Biochemist: The target is a putative copper-binding protein from Actinomadura: MAGAVLLAAGALLPVRTVDAAHASVSPSPHSTSPSHQSGSPSAQAKTVTATLTDNSMQLSTTTFMAGEYSFAVKNTGKSSHALAVSGPGISGTKQTKTLSPGSTADLKVTLKSGTYKLWSPTDNDQAQGLKKEITVSG

The starting nanobody, numbered sequentially, is: EVQLVESGGGVVQPGGSLRLSCVASRITVSDYDMAWYRQTPGNQRDWLATIDTDGKLYYADSVKGRFTVSRDNAKNTVYLQMNSLRPEDTALYYCRDLQRDYWGQGTLVTVSS

A model of the two together, with the target as the first chain:
Amino acid sequence: MAGAVLLAAGALLPVRTVDAAHASVSPSPHSTSPSHQSGSPSAQAKTVTATLTDNSMQLSTTTFMAGEYSFAVKNTGKSSHALAVSGPGISGTKQTKTLSPGSTADLKVTLKSGTYKLWSPTDNDQAQGLKKEITVSG
Amino acid sequence: EVQLVESGGGVVQPGGSLRLSCVASRITVSDYDMAWYRQTPGNQRDWLATIDTDGKLYYADSVKGRFTVSRDNAKNTVYLQMNSLRPEDTALYYCRDLQRDYWGQGTLVTVSS
């Protein structure tokens, strides 16, 4: 038998804020963030690390949902490399400048659902394995 | 499920030749850039050769002139012909689909007298 619930009435549900704060309103979003909440965190792009070696492109996630992204690109190879992205929602190609060994750059993109091509446009990098397709859902 | 299966590795003397095969299932090898890599213990995989969707061939300087990549679309197979083998060619050799980042399990080549 359960202990005592009780939960004492006085300790009744925390002023709604403990959970309620997240639920004060109910707009169309599926989340509990109604328009009555203030101080919501600023929308930030999701960060994905893209590590470029001389023969591979390694991403920190393989799962992408539609939204804003910041690719944190790091060249850990011995040659210069860059990151280029194209696909739905990107007019033409978005890319970093050419990165010397050890250099980093950020590339901010908005990804819509669909298939995107990522590659390094430097020299013969694509043939050497610096390319990848990703699928964005959502 | 995409699978790439390498074969044809073995033990060969310096100066010898081997032909490696990479048989693909669930993808068509002519639709993707297909490449060969090799790896020695403790090191990253090194790129060796690529045949792209247009059939253009690319080679690393270390193997140019000795290795030839090709494909047979009817057999859905990519080949690596290795000639004039040297002890430093001893490695585990991998086939890879560059766009989808699929790898085989590798085939071992040992070059020793």

Structural biologist: All the structures and binding changes here are computed predictions, not observations.

Biochemist: The first variant combines D33E, Y58H and Q99I. The binder's Asp33 forms a salt bridge with target Lys131, its Tyr58 rests on target Asn124 and Ala127, and its Gln99 lies against target Lys131 and Glu133, sharing a backbone hydrogen bond with the latter. Which way does affinity move?

Structural biologist: Downward, in the prediction, so the start remains the current lead. No reliable binding pose emerges, and no single swap can be blamed.

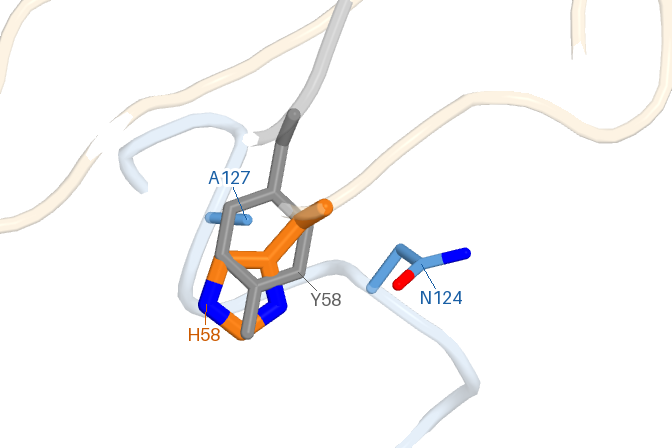
Y58H beside target Asn124 and Ala127, with the old side chain gray, the new one orange and target residues blue. The close-ups each come from a single predicted structure, whose polar contacts are dashed; a bond that most other predictions lack is treated as absent in the text.

Biochemist: S30R changes a CDR1 serine with no stable target contact. Is the binder worse for it?

Structural biologist: No, predicted binding is about the same, and the swap is dropped. Arg30 finds no steady partner either, although binder Arg96 gains a hydrogen bond to the backbone of target Gly129.

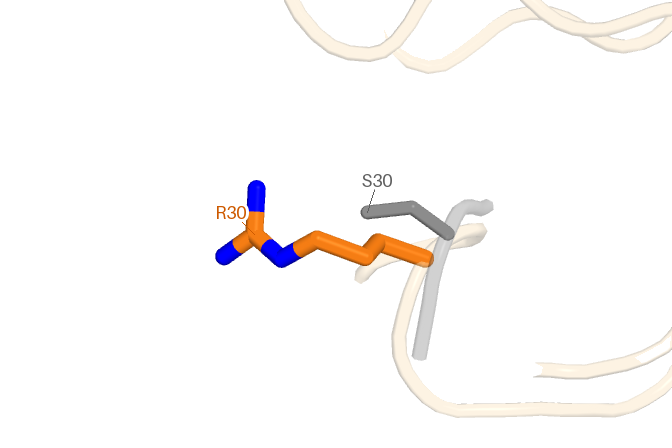
S30R, with no target residue close enough to draw.

Biochemist: In CDR3, Leu98 sits against target Ala127, Gly129 and Lys131. How does L98Y rank against the current lead?

Structural biologist: Far below it in predicted binding. The variant cannot be placed with confidence; perhaps the ring is too bulky to fit against the target's backbone.

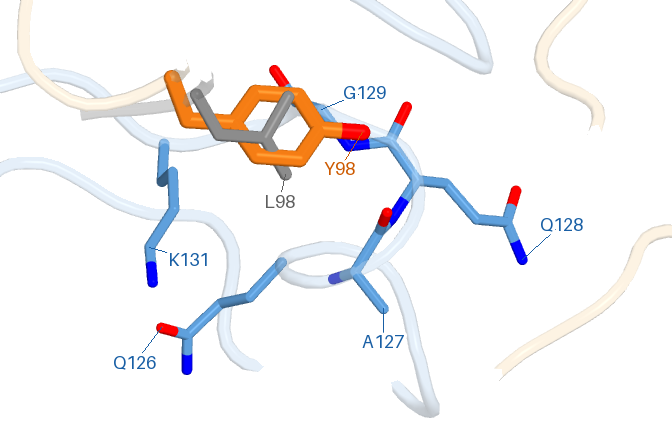
L98Y overlaid on the earlier pose, near target Ala127, Gly129 and Lys131.

Biochemist: Arg96, also in CDR3, only grazes target Asn55 and Gly129. Where does R96F take affinity?

Structural biologist: Sharply downward, as modelled, with no dependable pose. Such light contacts don't explain so large a loss; arginine may supply useful polarity or support the loop.

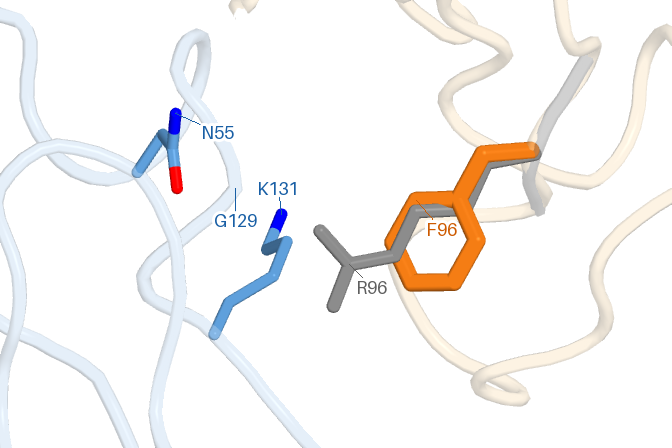
R96F overlaid on the earlier pose, near target Asn55, Gly129 and Lys131.

Biochemist: Take T50Q, R96A and D101A. Besides Arg96, this replaces CDR2's Thr50, which touches target Ala127 and hydrogen-bonds to its backbone, and CDR3's Asp101, which pairs with target Lys132. Is binding worse?

Structural biologist: Yes, it is predicted to be far worse, and the pose is uncertain. Any of these polar side chains could matter, but their effects are inseparable here.

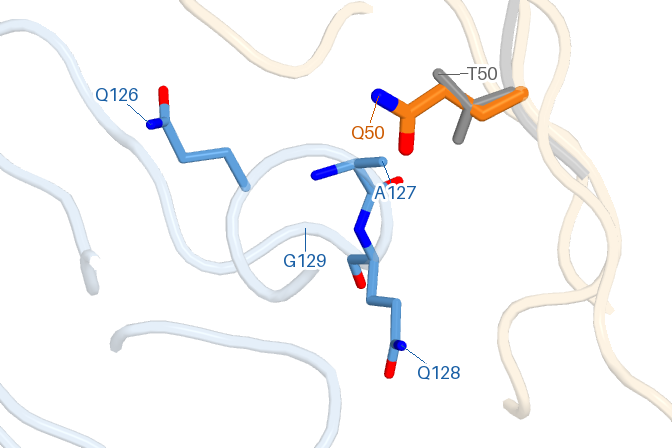
T50Q overlaid on the earlier pose, near target Gln126 through Gly129.

Biochemist: Thr28 in CDR1 has no lasting contact with the target. Where does T28D rank?

Structural biologist: Level with the current lead in computed binding, so it isn't adopted. The aspartate also stays out of the interface, which probably explains that.

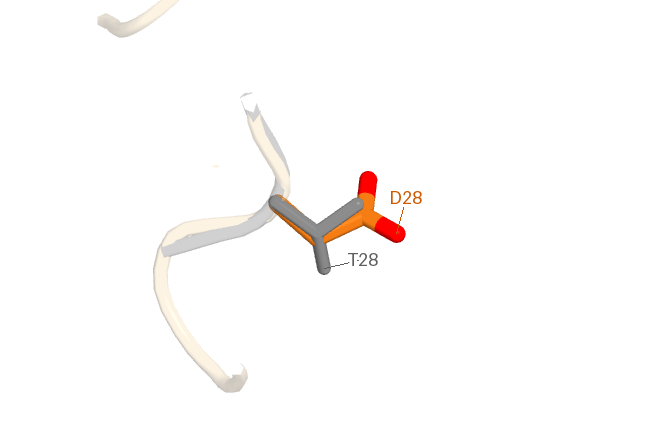
T28D, with the old binder overlaid on the new pose and no target residue nearby.

Biochemist: T50I, R96Y and L98V alter the binder's hydrogen bond to target Ala127, its light touch on Asn55, and its packing around Gly129 and Lys131. Which way does affinity go?

Structural biologist: Steeply down, by prediction, leaving no trustworthy pose. Isoleucine lacks threonine's hydroxyl, tyrosine lacks arginine's charge, and valine has less reach than leucine; each might contribute.

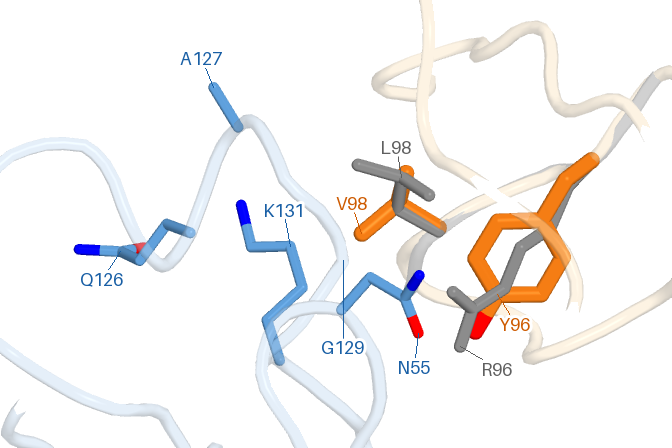
L98V and R96Y overlaid on the earlier pose, near target Asn55, Gly129 and Lys131.

Biochemist: D33E, L98W and R100H replace the binder's packing leucine and its salt-bridge partners for target Lys131 and Glu133. Is this a poorer binder?

Structural biologist: Yes, a much poorer one is predicted, without a credible pose. Tryptophan may crowd position 98, as tyrosine seems to, though it isn't tested alone.

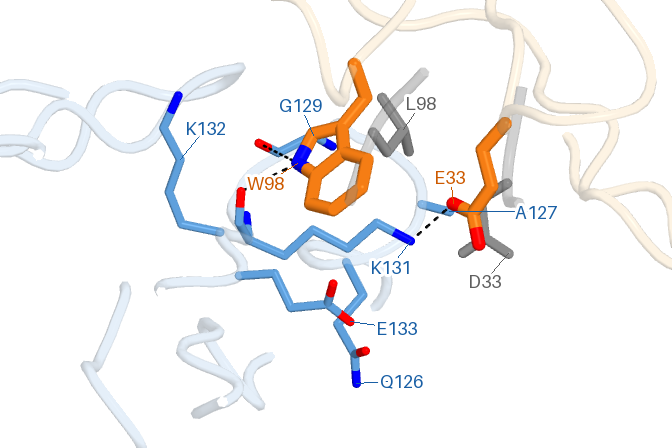
L98W and D33E near target Ala127, Gly129, Lys131 and Glu133.

Biochemist: T28D, L98I and Q99N change the binder's noncontacting Thr28, its Leu98 on target Ala127, Gly129 and Lys131, and its Gln99 on Lys131 and Glu133. How does that rank?

Structural biologist: Above the current lead in predicted binding, so all three carry forward. Binder Ile98 packs against target Gly129 and Lys131, while Asn99 just brushes Lys131. Target Glu133 loses both its backbone hydrogen bond and its salt bridge to binder Arg100. Fewer contacts hardly explain a gain. Isoleucine keeps leucine's size and oiliness and might seat the loop better, but the credit belongs to the set.

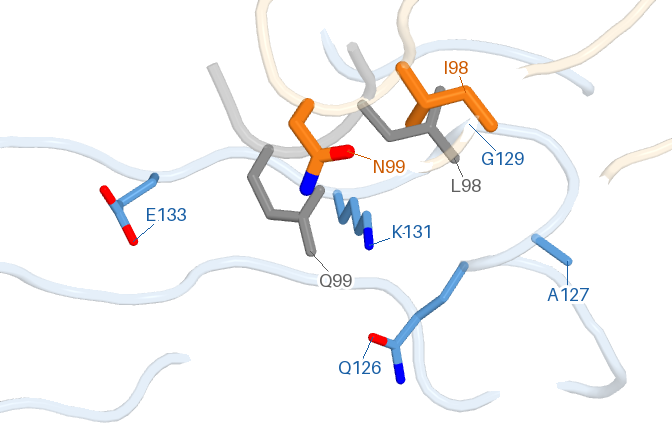
L98I and Q99N near target Gly129, Lys131 and Glu133.

Biochemist: On this new lead, Ser30 still has no steady target partner. Does S30R move affinity now?

Structural biologist: Predicted affinity stays put, and serine is retained. Again the arginine doesn't engage the target.

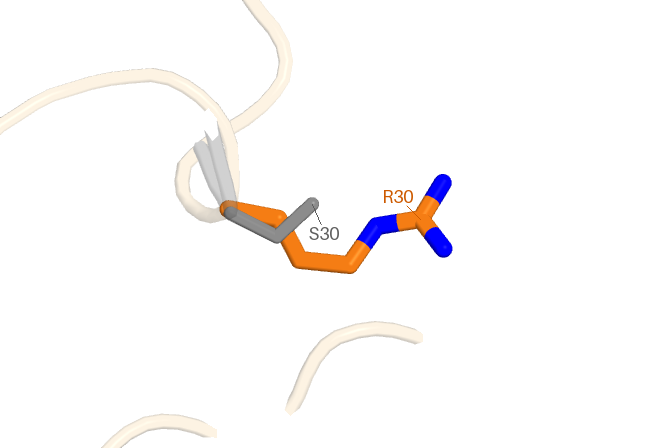
S30R, with no target residue within drawing range.

Biochemist: Tyr32 in CDR1 also lacks a stable target contact. Does Y32S make binding worse?

Structural biologist: No, modelled binding improves, and this becomes the current lead. Ser32 makes no steady contact itself, but binder Asn99 now hydrogen-bonds to target Lys131. Removing the ring may give CDR3 room to settle.

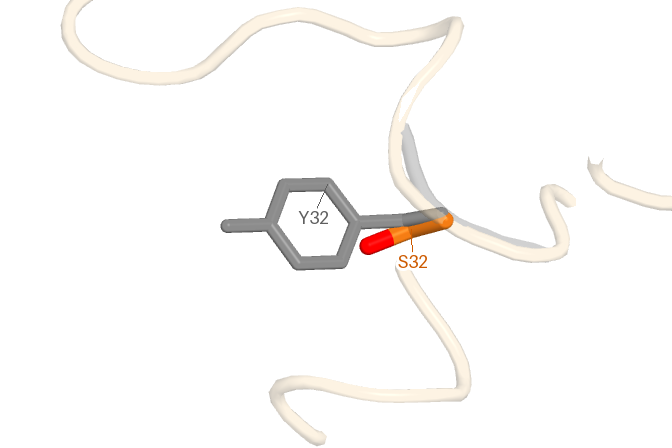
Y32S, with the old binder overlaid on the new pose and no target residue nearby.

Biochemist: Binder Arg96 now hydrogen-bonds to the backbone of target Asn55. Where does R96Q rank?

Structural biologist: Far below the current lead in the prediction, with no settled pose. Glutamine can donate hydrogen bonds but is shorter and neutral, suggesting that reach or charge matters beyond polarity.

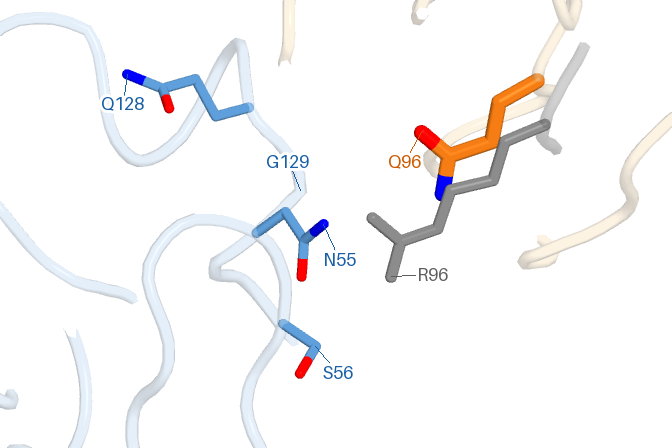
R96Q near target Asn55, Ser56, Gln128 and Gly129.

Biochemist: Consider Y58E, D101G and Y102L. The binder's Tyr58 leans on target Ala127, its Asp101 skims target Lys132, and its Tyr102 has no regular contact. Which direction does affinity take?

Structural biologist: Downward, as computed, so the lead stands. The pose shifts: binder Glu58 still meets Ala127, Gly101 and Leu102 hold no contact, and framework Trp47 picks up target Asn124. Losing aromatic surface or loosening CDR3 with glycine could be responsible.

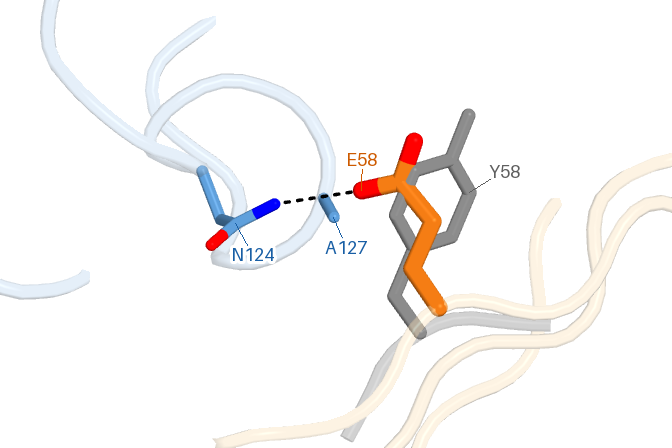
Y58E beside target Asn124 and Ala127.

Biochemist: Binder Arg100 no longer has a steady target partner. Is binding weaker after R100N?

Structural biologist: No, it is predicted to be stronger, making this the current lead. Asn100 has no stable contact either, so contacts don't explain it. An effect on loop shape or charge is possible.

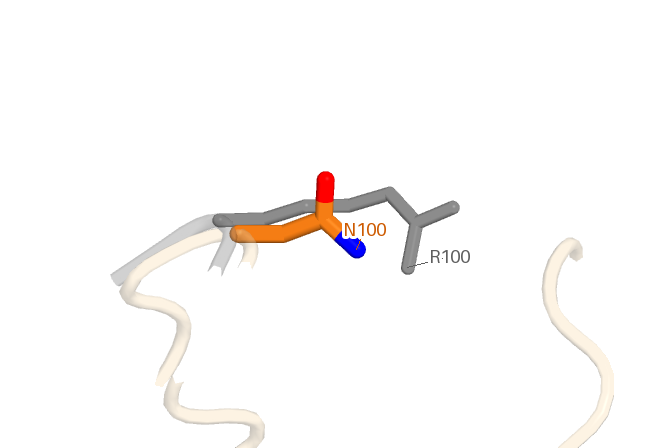
R100N, with no target residue near enough to show.

Biochemist: Y58W, R96T and I98R replace the binder's ring on target Ala127, its hydrogen-bond donor to Asn55, and its isoleucine against Gly129 and Lys131. How does the variant compare?

Structural biologist: It falls far below the current lead in expected binding, and its placement is unresolved. Losing Arg96 could suffice, and a positive charge beside target Lys131 may add repulsion.

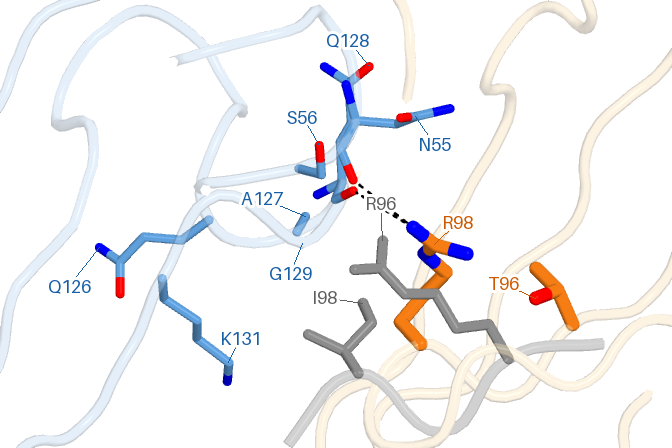
I98R and R96T near target Asn55, Gly129 and Lys131.

Biochemist: R96P alone replaces the arginine bonded to target Asn55. Where does affinity go?

Structural biologist: Far down, in the model, with no convincing pose. Proline cannot donate that hydrogen bond and may distort the base of CDR3.

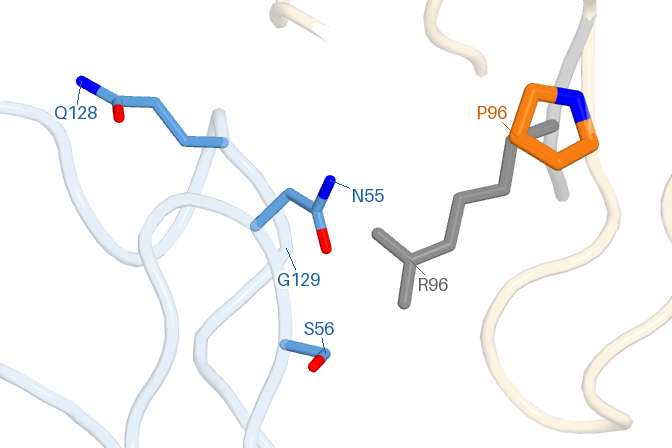
R96P overlaid on the earlier pose, near target Asn55, Ser56, Gln128 and Gly129.

Biochemist: Which design is best overall?

Structural biologist: The one carrying T28D, Y32S, L98I, Q99N and R100N. It is predicted to bind far better than the start, with a confidently modelled interface: EVQLVESGGGVVQPGGSLRLSCVASRIDVSDSDMAWYRQTPGNQRDWLATIDTDGKLYYADSVKGRFTVSRDNAKNTVYLQMNSLRPEDTALYYCRDINNDYWGQGTLVTVSS

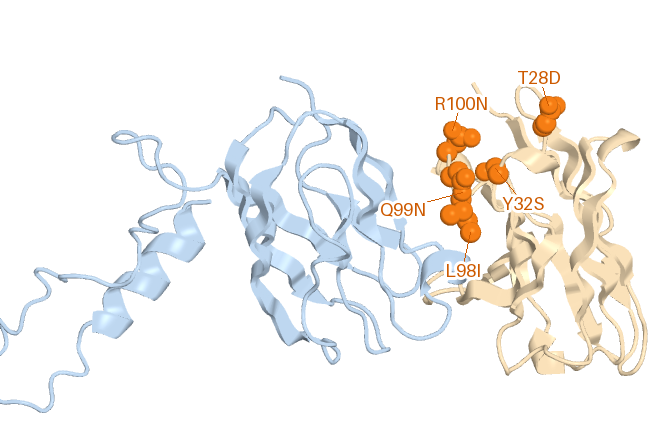
The final complex, with the target pale blue, the binder pale orange and side chains that differ from the start as orange spheres.

Biochemist: What does this target want from a binder?

Structural biologist: The predictions favor hydrogen bonds to its backbone, with packing alongside. At the target's helix, binder Trp47 and Thr50 bond to the backbone of Ala127, binder Tyr58 covers that alanine, and binder Tyr37 bonds to the backbone of Gln128. The target's loop residue Asn55 is held by the binder's Tyr37, Arg45 backbone and Arg96. On a target strand, Lys131 meets complementary binder side chains: acidic Asp33, aliphatic Ile98 and the amide of Asn99.

They also favor serine at binder position 32 and asparagine at 100, apparently indirectly, while the starting salt bridges to target Lys132 and Glu133 seem dispensable. They disfavor tyrosine at 98, and possibly tryptophan or arginine, which appear there only in combinations. Above all, they favor keeping Arg96: every variant lacking it is predicted to bind far worse.